An arginine on a strand near the start of the chain stands out at this site on a ribosomal protein S18 acetylase RimI-like enzyme from Alphaproteobacteria. Its long, charged side chain shares the surface with proline-bearing loops and the alanine-rich end of a helix. The binder is a nanobody (VHH), numbered sequentially along its chain. All structures and outcomes here are computed rather than measured, so real binding may differ.

Target sequence: MLRRAIIADIPRLKIIRSSVVENVLGDASRVLDAHYEWFVVNPGIFLWKEQSEIVAFSAADPRDGSIWALFVLPEFESRGIGSALLEASCNVLKAAGLSRAWLTTDPGTRAERFYRNAGWEVVGTKNDELLLERIF

Starting nanobody: QVQLQESGGGLVQAGGSLRLSCAASAANFDDLVMGWYRQAPGKERAAAAAALPGGLTFAADSVKGRFTISRDNAKNTVYLQMNSLKPEDTAVYYCAAVDLDNNGNLYWGQGTQVTVSS

Here is the predicted structure of the unmutated complex.
């Protein structure tokens, strides 16, 4: 079940992110509580619940057109959850007036395959990650 | 479910102003991401401005300083104030909304024509 996150959900969202991020030391230390708090209201974080547990979330950054977050617990992958969250976040970017969305992901991963199957194209690299773009 | 109705379009001379309105039929207007798009003849629909629930607003570079988006949550209405209009601003202007509380669904209005003459 998809819903909008509230401030009280942030601790759980951090747990989900940490559970799926392999290289925590590099990037995780730069994700502050203020980042989550900002996205909860600007304009919102979408989360997905299964049996009363939050198992996935996504957010878009309307300032630059990026997908700031898309995380699904591994046990809940391949159920259409990631696609639904990505669509909701892309709709935010569309309504905010962006003509495209971008993100980065590690090469050669299930995440790369997921985005390619969702119509995203690799357009370069950024900080040793693939840079992907979706034109609206 | 969200229904959007634009109004305020029309014919105006270059240098003039118009104010567009978009009335929303929604149970929770305060939580909508509201935006304005425009589509000029022979071109793709392009963003003009957006207003987030938290009060943050955005405008496309082509209209910054000339167009101002605002919202009146008591009237379930978003406005686009268009000043210093140019012939290149001629387009059909569409209101858009994302309902953050309903699966992030995207809704469009029917559009209102703005024509800027020389």
């Amino acid at each position: 079940m998809l819903r909008r996150a509230i401030i009280a959900d942030i601790p759980r969202l951090k747990i989900i992110r940490s559970s799926v991020v392999e290289n925590v030391l590099g990037d995780a230390s730069r994700v502050l509580d203020a980042h989550y708090e900002w996205f909860v209201v600007n304009p919102g974080i979408f989360l997905w619940k299964e049996q009363s547990e939050i198992v996935a979330f996504s957010a878009a950054d309307p300032r630059d057109g990026s997908i700031w977050a898309l995380f699904v617990l591994p046990e809940f992958e391949s159920r259409g959850i990631g696609s639904a969250l990505l669509e909701a976040s892309c709709n935010v970017l569309k309504a905010a007036g962006l003509s495209r969305a971008w993100l980065t992901t590690d090469p050669g991963t299930r995440a790369e395959r997921f985005y390619r199957n969702a119509g995203w194209e690799v357009v370069g690299t950024k900080n040793d990650e693939l840079l992907l773009e979706r034109i609206f | 479910q969200v229904q959007l109705q634009e109004s305020g379009g029309g014919l105006v001379q270059a240098g003039g102003s118009l104010r567009l309105s978009c009335a929303a039929s929604a149970a929770n207007f305060d939580d909508l991401v509201m935006g304005w798009y425009r589509q000029a003849p022979g071109k793709e629909r392009a963003a003009a401005a957006a207003a987030l629930p938290g009060g943050l607003t955005f405008a496309a570079d082509s209209v910054k300083g000339r167009f101002t988006i605002s919202r009146d949550n008591a009237k379930n209405t978003v406005y686009l104030q268009m000043n210093s209009l140019k012939p290149e601003d001629t387009a059909v202007y569409y209101c858009a909304a994302v309902d953050l509380d309903n699966n992030g669904n995207l809704y469009w209005g029917q559009g209102t024509q703005v024509t800027v003459s020389s």

## Variant 1: L100V

L100V shortens a CDR3 leucine that rests against the target's Arg4, Pro43 and Phe46. Predicted affinity falls below that of the starting design. The nanobody can no longer be placed reliably, perhaps because valine reaches too little of this patch.

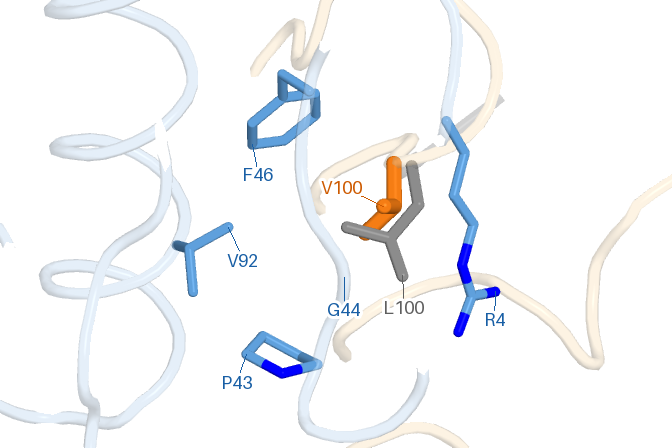
L100V beside target Arg4, Pro43 and Phe46, with the old side chain gray, the new one orange and target residues blue. Each close-up shows one of several predicted models, with close polar atoms joined by dashes; the text follows the consensus of the predictions, so the two can differ.

## Variant 2: L56G and V98L

L56G removes a CDR2 side chain touching target Trp38, while V98L enlarges a CDR3 residue lying against target Asn91, Val92 and Ala95. Together they lower predicted affinity. No clear binding mode emerges, and either mutation could be responsible.

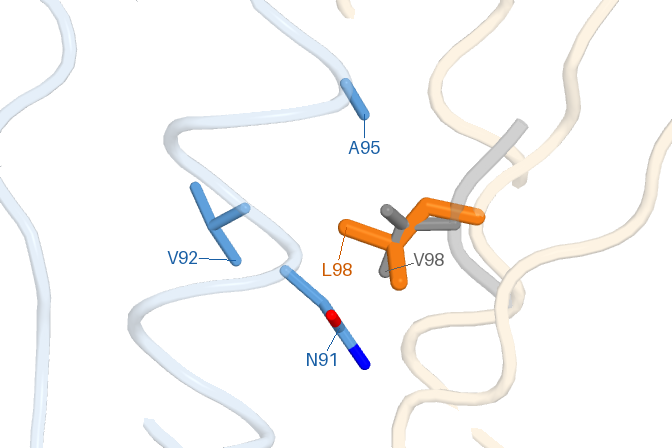
V98L with target Asn91, Val92 and Ala95.

## Variant 3: D31E

In CDR1, D31E lengthens the aspartate that forms a salt bridge with target Arg4. Predicted affinity holds about steady. Glutamate makes the same bridge, suggesting that this pairing tolerates either length. The mutation is not kept.

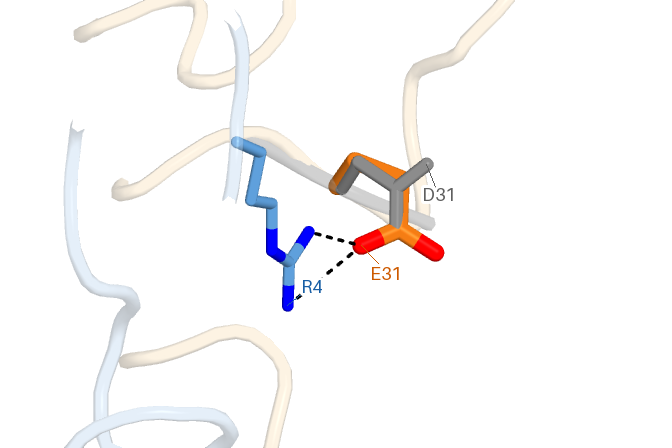
D31E with target Arg4.

## Variant 4: F58V and V98L

F58V trims a CDR2 ring that meets target Pro62 and Arg63, and V98L again alters the contact with the target's helix. Predicted affinity falls, and the complex becomes uncertain. Both variants containing V98L have lost ground, which casts suspicion on it without isolating it.

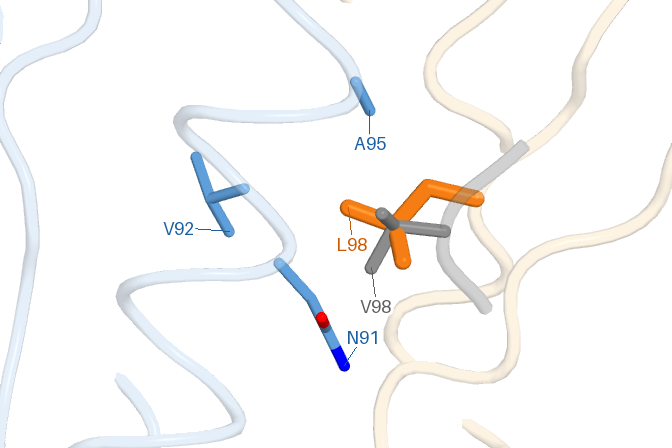
V98L near the target's helical Asn91, Val92 and Ala95.

## Variant 5: D101V and N103H

These mutations replace CDR3's Asp101, which grazes target Arg4, and Asn103, which brushes target Leu2 and Ala88. Predicted affinity is essentially unchanged, so the starting design stays. The new histidine settles against target Leu2, while the valine skims target Leu2 and Arg3. Contacts lost by the binder's Val33 and Leu100 may cancel any benefit.

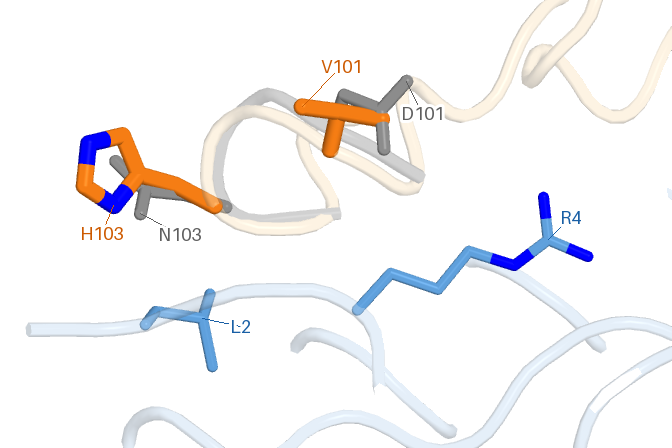
N103H and D101V with target Leu2 and Arg4.

## Variant 6: G54D

G54D puts an acid in place of a CDR2 glycine that lightly touches target Val41. Predicted affinity drops. There is no dependable pose to inspect, but a charge beside a hydrophobic valine may lose water without gaining a partner.

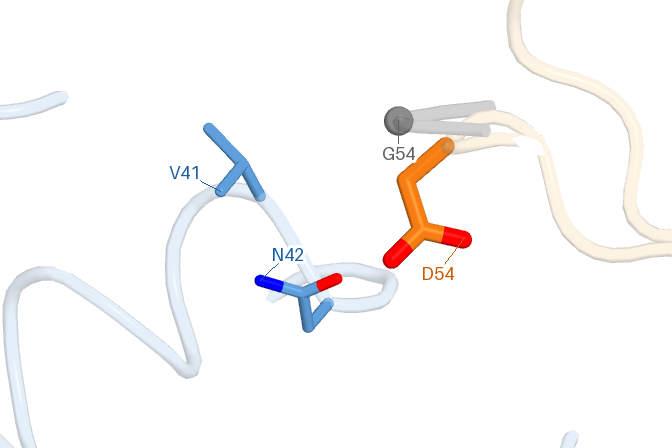
G54D with target Val41 and Asn42.

## Variant 7: L52F and L100F

Two binder leucines become aromatic: Leu52 in CDR2, touching target Asn42 and Pro43, and Leu100, touching target Arg4, Pro43 and Phe46. Predicted affinity rises sharply, making this the best design so far.

Phe52 spans target Pro43, Pro62, Val92 and Ala96, and Phe100 lies against target Arg4, Gly44 and Phe46. Target Arg4 also gains packing from binder Pro53 and a hydrogen bond to its backbone from binder Asp101, although binder Val33 and Tyr37 lose some packing. The broad rings probably fill the surface better, but neither can be credited alone.

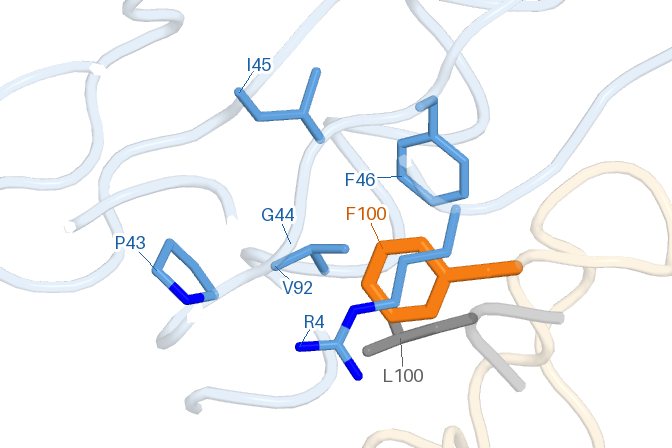
L100F among target Arg4, Pro43, Gly44 and Phe46.

## Variant 8: L56Y

L56Y places a ring where the binder's leucine touches target Trp38. Against the new best design, predicted affinity falls. The tyrosine occupies target Pro62 and Arg63, while binder Phe58 leaves them for target Ala96 and binder Asp101 loses its hydrogen bond. The two rings appear to compete for one patch.

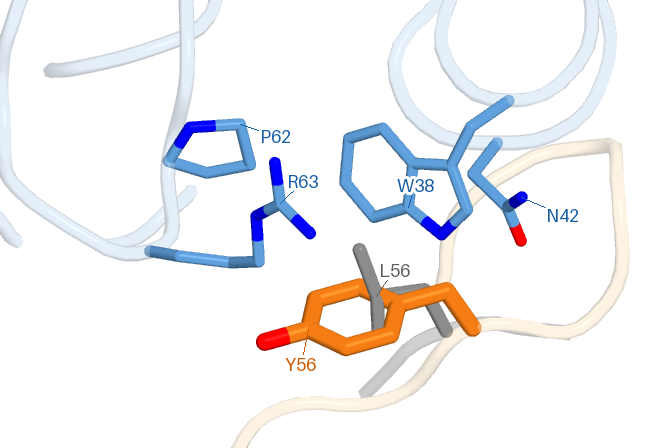
L56Y with target Trp38, Pro62 and Arg63.

## Variant 9: G35F

CDR1's Gly35 sits just within reach of target Ala95, and G35F gives it a bulky side chain. Predicted affinity falls steeply. No convincing complex is found, possibly because the ring has no room against the helix.

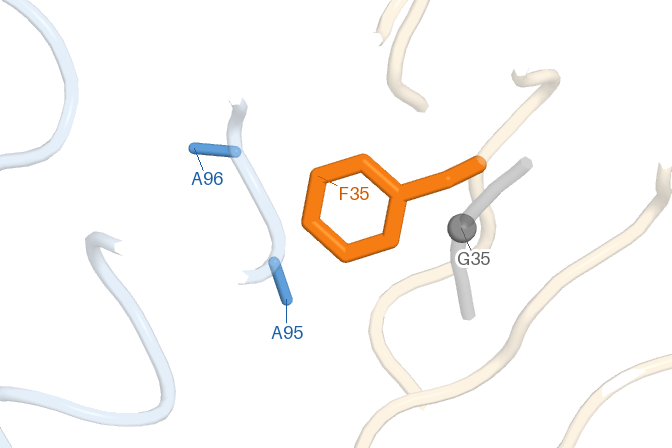
G35F with target Ala95 and Ala96.

## Variant 10: F58P and D101E

F58P replaces the ring on target Pro62 and Arg63, and D101E lengthens the acid hydrogen-bonded to target Arg4's backbone. The pair reduces predicted affinity. Proline makes no consistent contact and glutamate only grazes target Leu2, so either lost interaction could explain the decline.

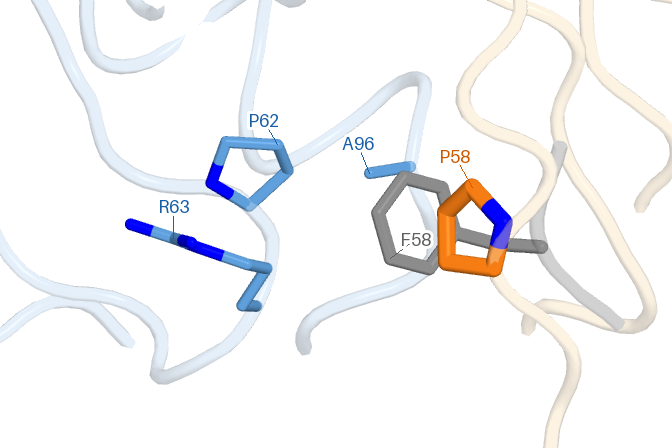
F58P with target Pro62, Arg63 and Ala96.

## Variant 11: L56G

L56G, now on its own, removes the side chain resting on target Trp38. A large rise in predicted affinity makes this the best design so far.

Glycine merely brushes target Val41 and Asn42, but the framework contacts rearrange. Binder Arg45 and Ala47 gain hydrogen bonds to the backbones of target Leu98 and Gly97, respectively. Binder Tyr37 trades target Lys94 and Ala95 for Gly97, and binder Phe52 releases target Val92. Less bulk or more flexibility may let the nanobody seat better. This further implicates V98L in variant 2, although the surrounding sequence differed there.

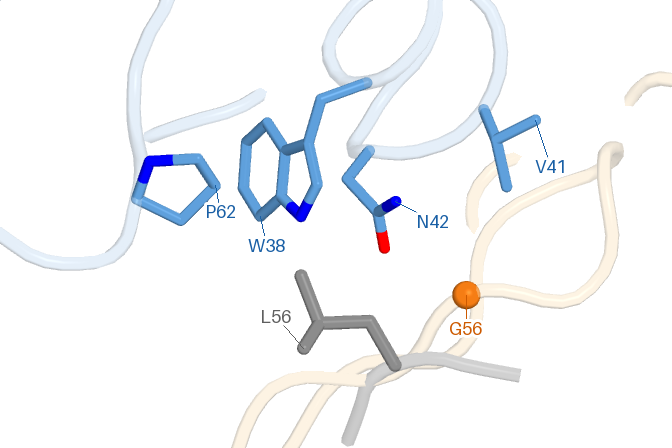
L56G with target Trp38, Val41 and Asn42.

## Variant 12: P53T

P53T exchanges the CDR2 proline lying against target Arg4 for a polar residue. Predicted affinity declines, even though threonine hydrogen-bonds to target Pro43's backbone and binder Phe100 reaches target Val92. Proline's packing or rigidity may be worth more than these additions.

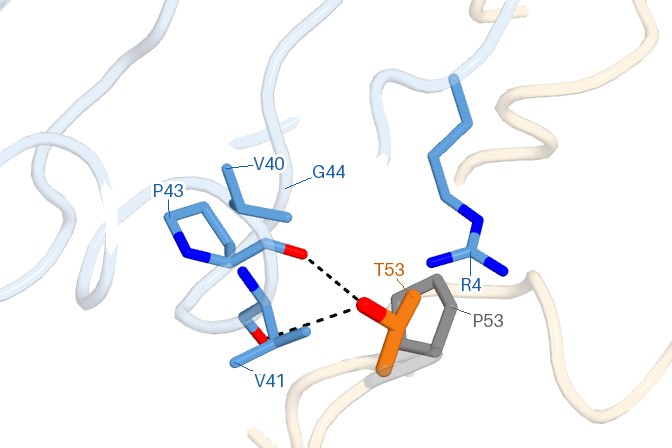
P53T with target Arg4, Val41 and Pro43.

## Variant 13: G35R

G35R introduces a long, flexible, charged side chain at the glycine skimming target Ala95. Predicted affinity plunges, leaving no trustworthy pose. Arginine and phenylalanine differ chemically but are both large, which suggests a shortage of space.

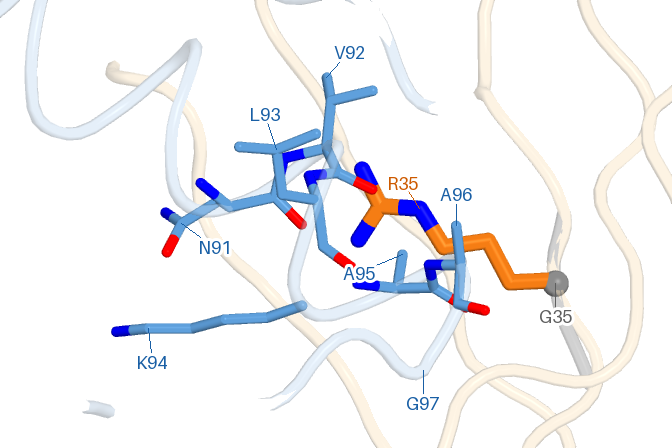
G35R laid onto the earlier design's pose, with target Lys94, Ala95 and Ala96.

## Variant 14: G104K and L106G

In CDR3, G104K replaces a glycine whose backbone hydrogen-bonds to target Asn91, and L106G strips a side chain from target Asn91, Lys94 and Ala95. Predicted affinity falls heavily. The binding mode is unresolved; lysine may distort the loop, the leucine's packing may be missed, or both.

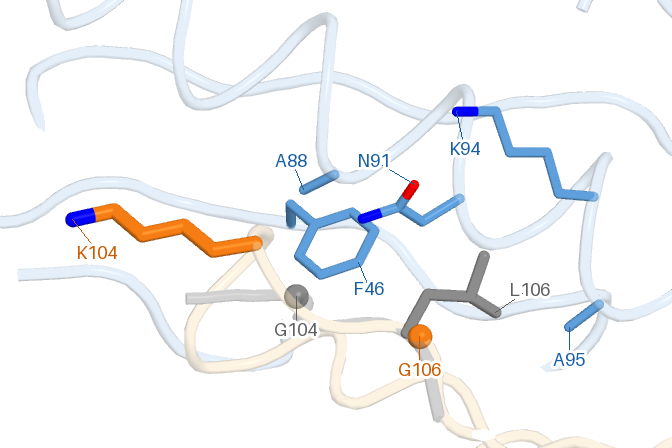
G104K and L106G laid onto the earlier design's pose, with target Asn91, Lys94 and Ala95.

## Variant 15: M34V and G54L

M34V changes a CDR1 residue with no consistent target contact, while G54L enlarges the glycine grazing target Arg4 and Val41. Predicted affinity rises, and both mutations join the best design so far.

Binder Val34 still makes no steady contact, whereas Leu54 nestles against both target residues. Hydrophobic packing is the likelier cause and fits the earlier decline with aspartate, though an indirect effect of M34V remains possible.

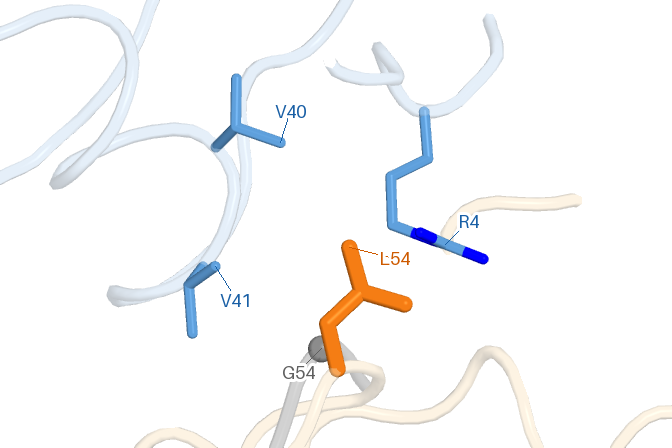
G54L with target Arg4, Val40 and Val41.

## Variant 16: G35D and F58L

G35D adds an acid at the glycine near target Ala95, and F58L replaces the ring covering target Pro62, Arg63 and Ala96. The fall in predicted affinity is large, with no reliable placement. Crowding at binder position 35 would match the earlier results, but losing the ring may also contribute.

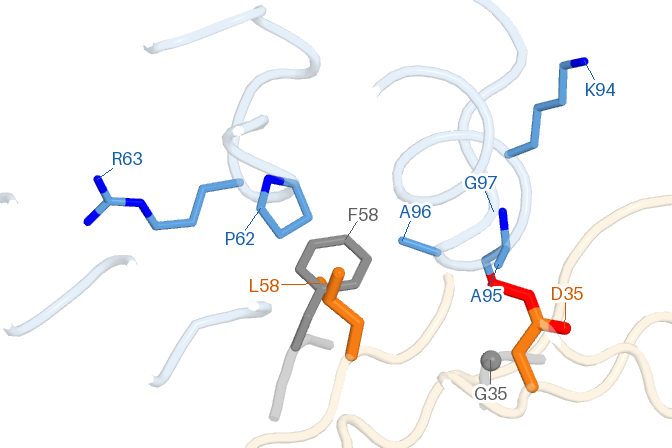
F58L and G35D with target Pro62, Arg63, Ala95 and Ala96.

## Variant 17: F52N

F52N substitutes a small amide for the ring now touching target Asn42, Pro43 and Pro62. Predicted affinity drops sharply. Although no clear pose survives, this single mutation suggests that the target's prolines favor a broad nonpolar partner.

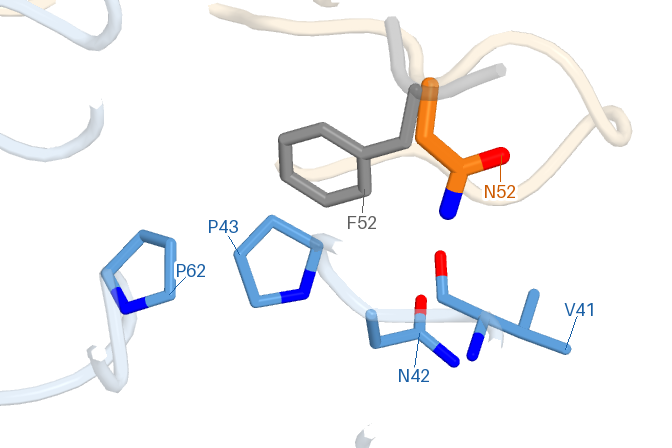
F52N laid onto the earlier design's pose, with target Asn42, Pro43 and Pro62.

## What this target favors

The best design overall is variant 15, which carries M34V, L52F, G54L, L56G and L100F. Its predicted affinity is far above the starting design's, and its interface is modelled with confidence.

Final nanobody: QVQLQESGGGLVQAGGSLRLSCAASAANFDDLVVGWYRQAPGKERAAAAAAFPLGGTFAADSVKGRFTISRDNAKNTVYLQMNSLKPEDTAVYYCAAVDFDNNGNLYWGQGTQVTVSS

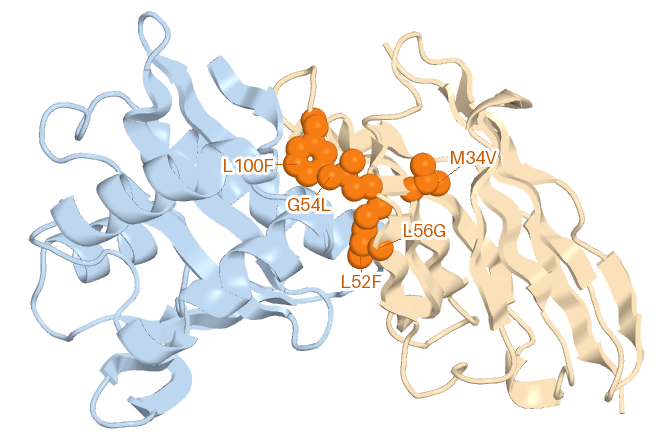
The whole final complex, with the target pale blue, the binder pale orange and side chains that differ from the start as orange spheres.

The predictions favor surrounding target Arg4 with an acid at binder position 31 and nonpolar packing from the binder's Pro53, Leu54 and Phe100. Over the target's Pro43 and Pro62 loops, they favor aromatic rings at binder positions 52 and 58. Along the target's helix, the preferred design keeps the aliphatic Val98 and Leu106 and the backbone hydrogen bond from Gly104, while its framework Tyr37 and Ala47 meet target Gly97.

Small residues matter too: the predictions prefer glycine at binder positions 35 and 56. They argue against bulk at either place, an acid at 54, threonine at 53, and smaller side chains at 52 or 100. Enlarging the binder's Val98 or replacing its Phe58, Gly104 or Leu106 also looks unfavorable, though that evidence comes only from paired mutations.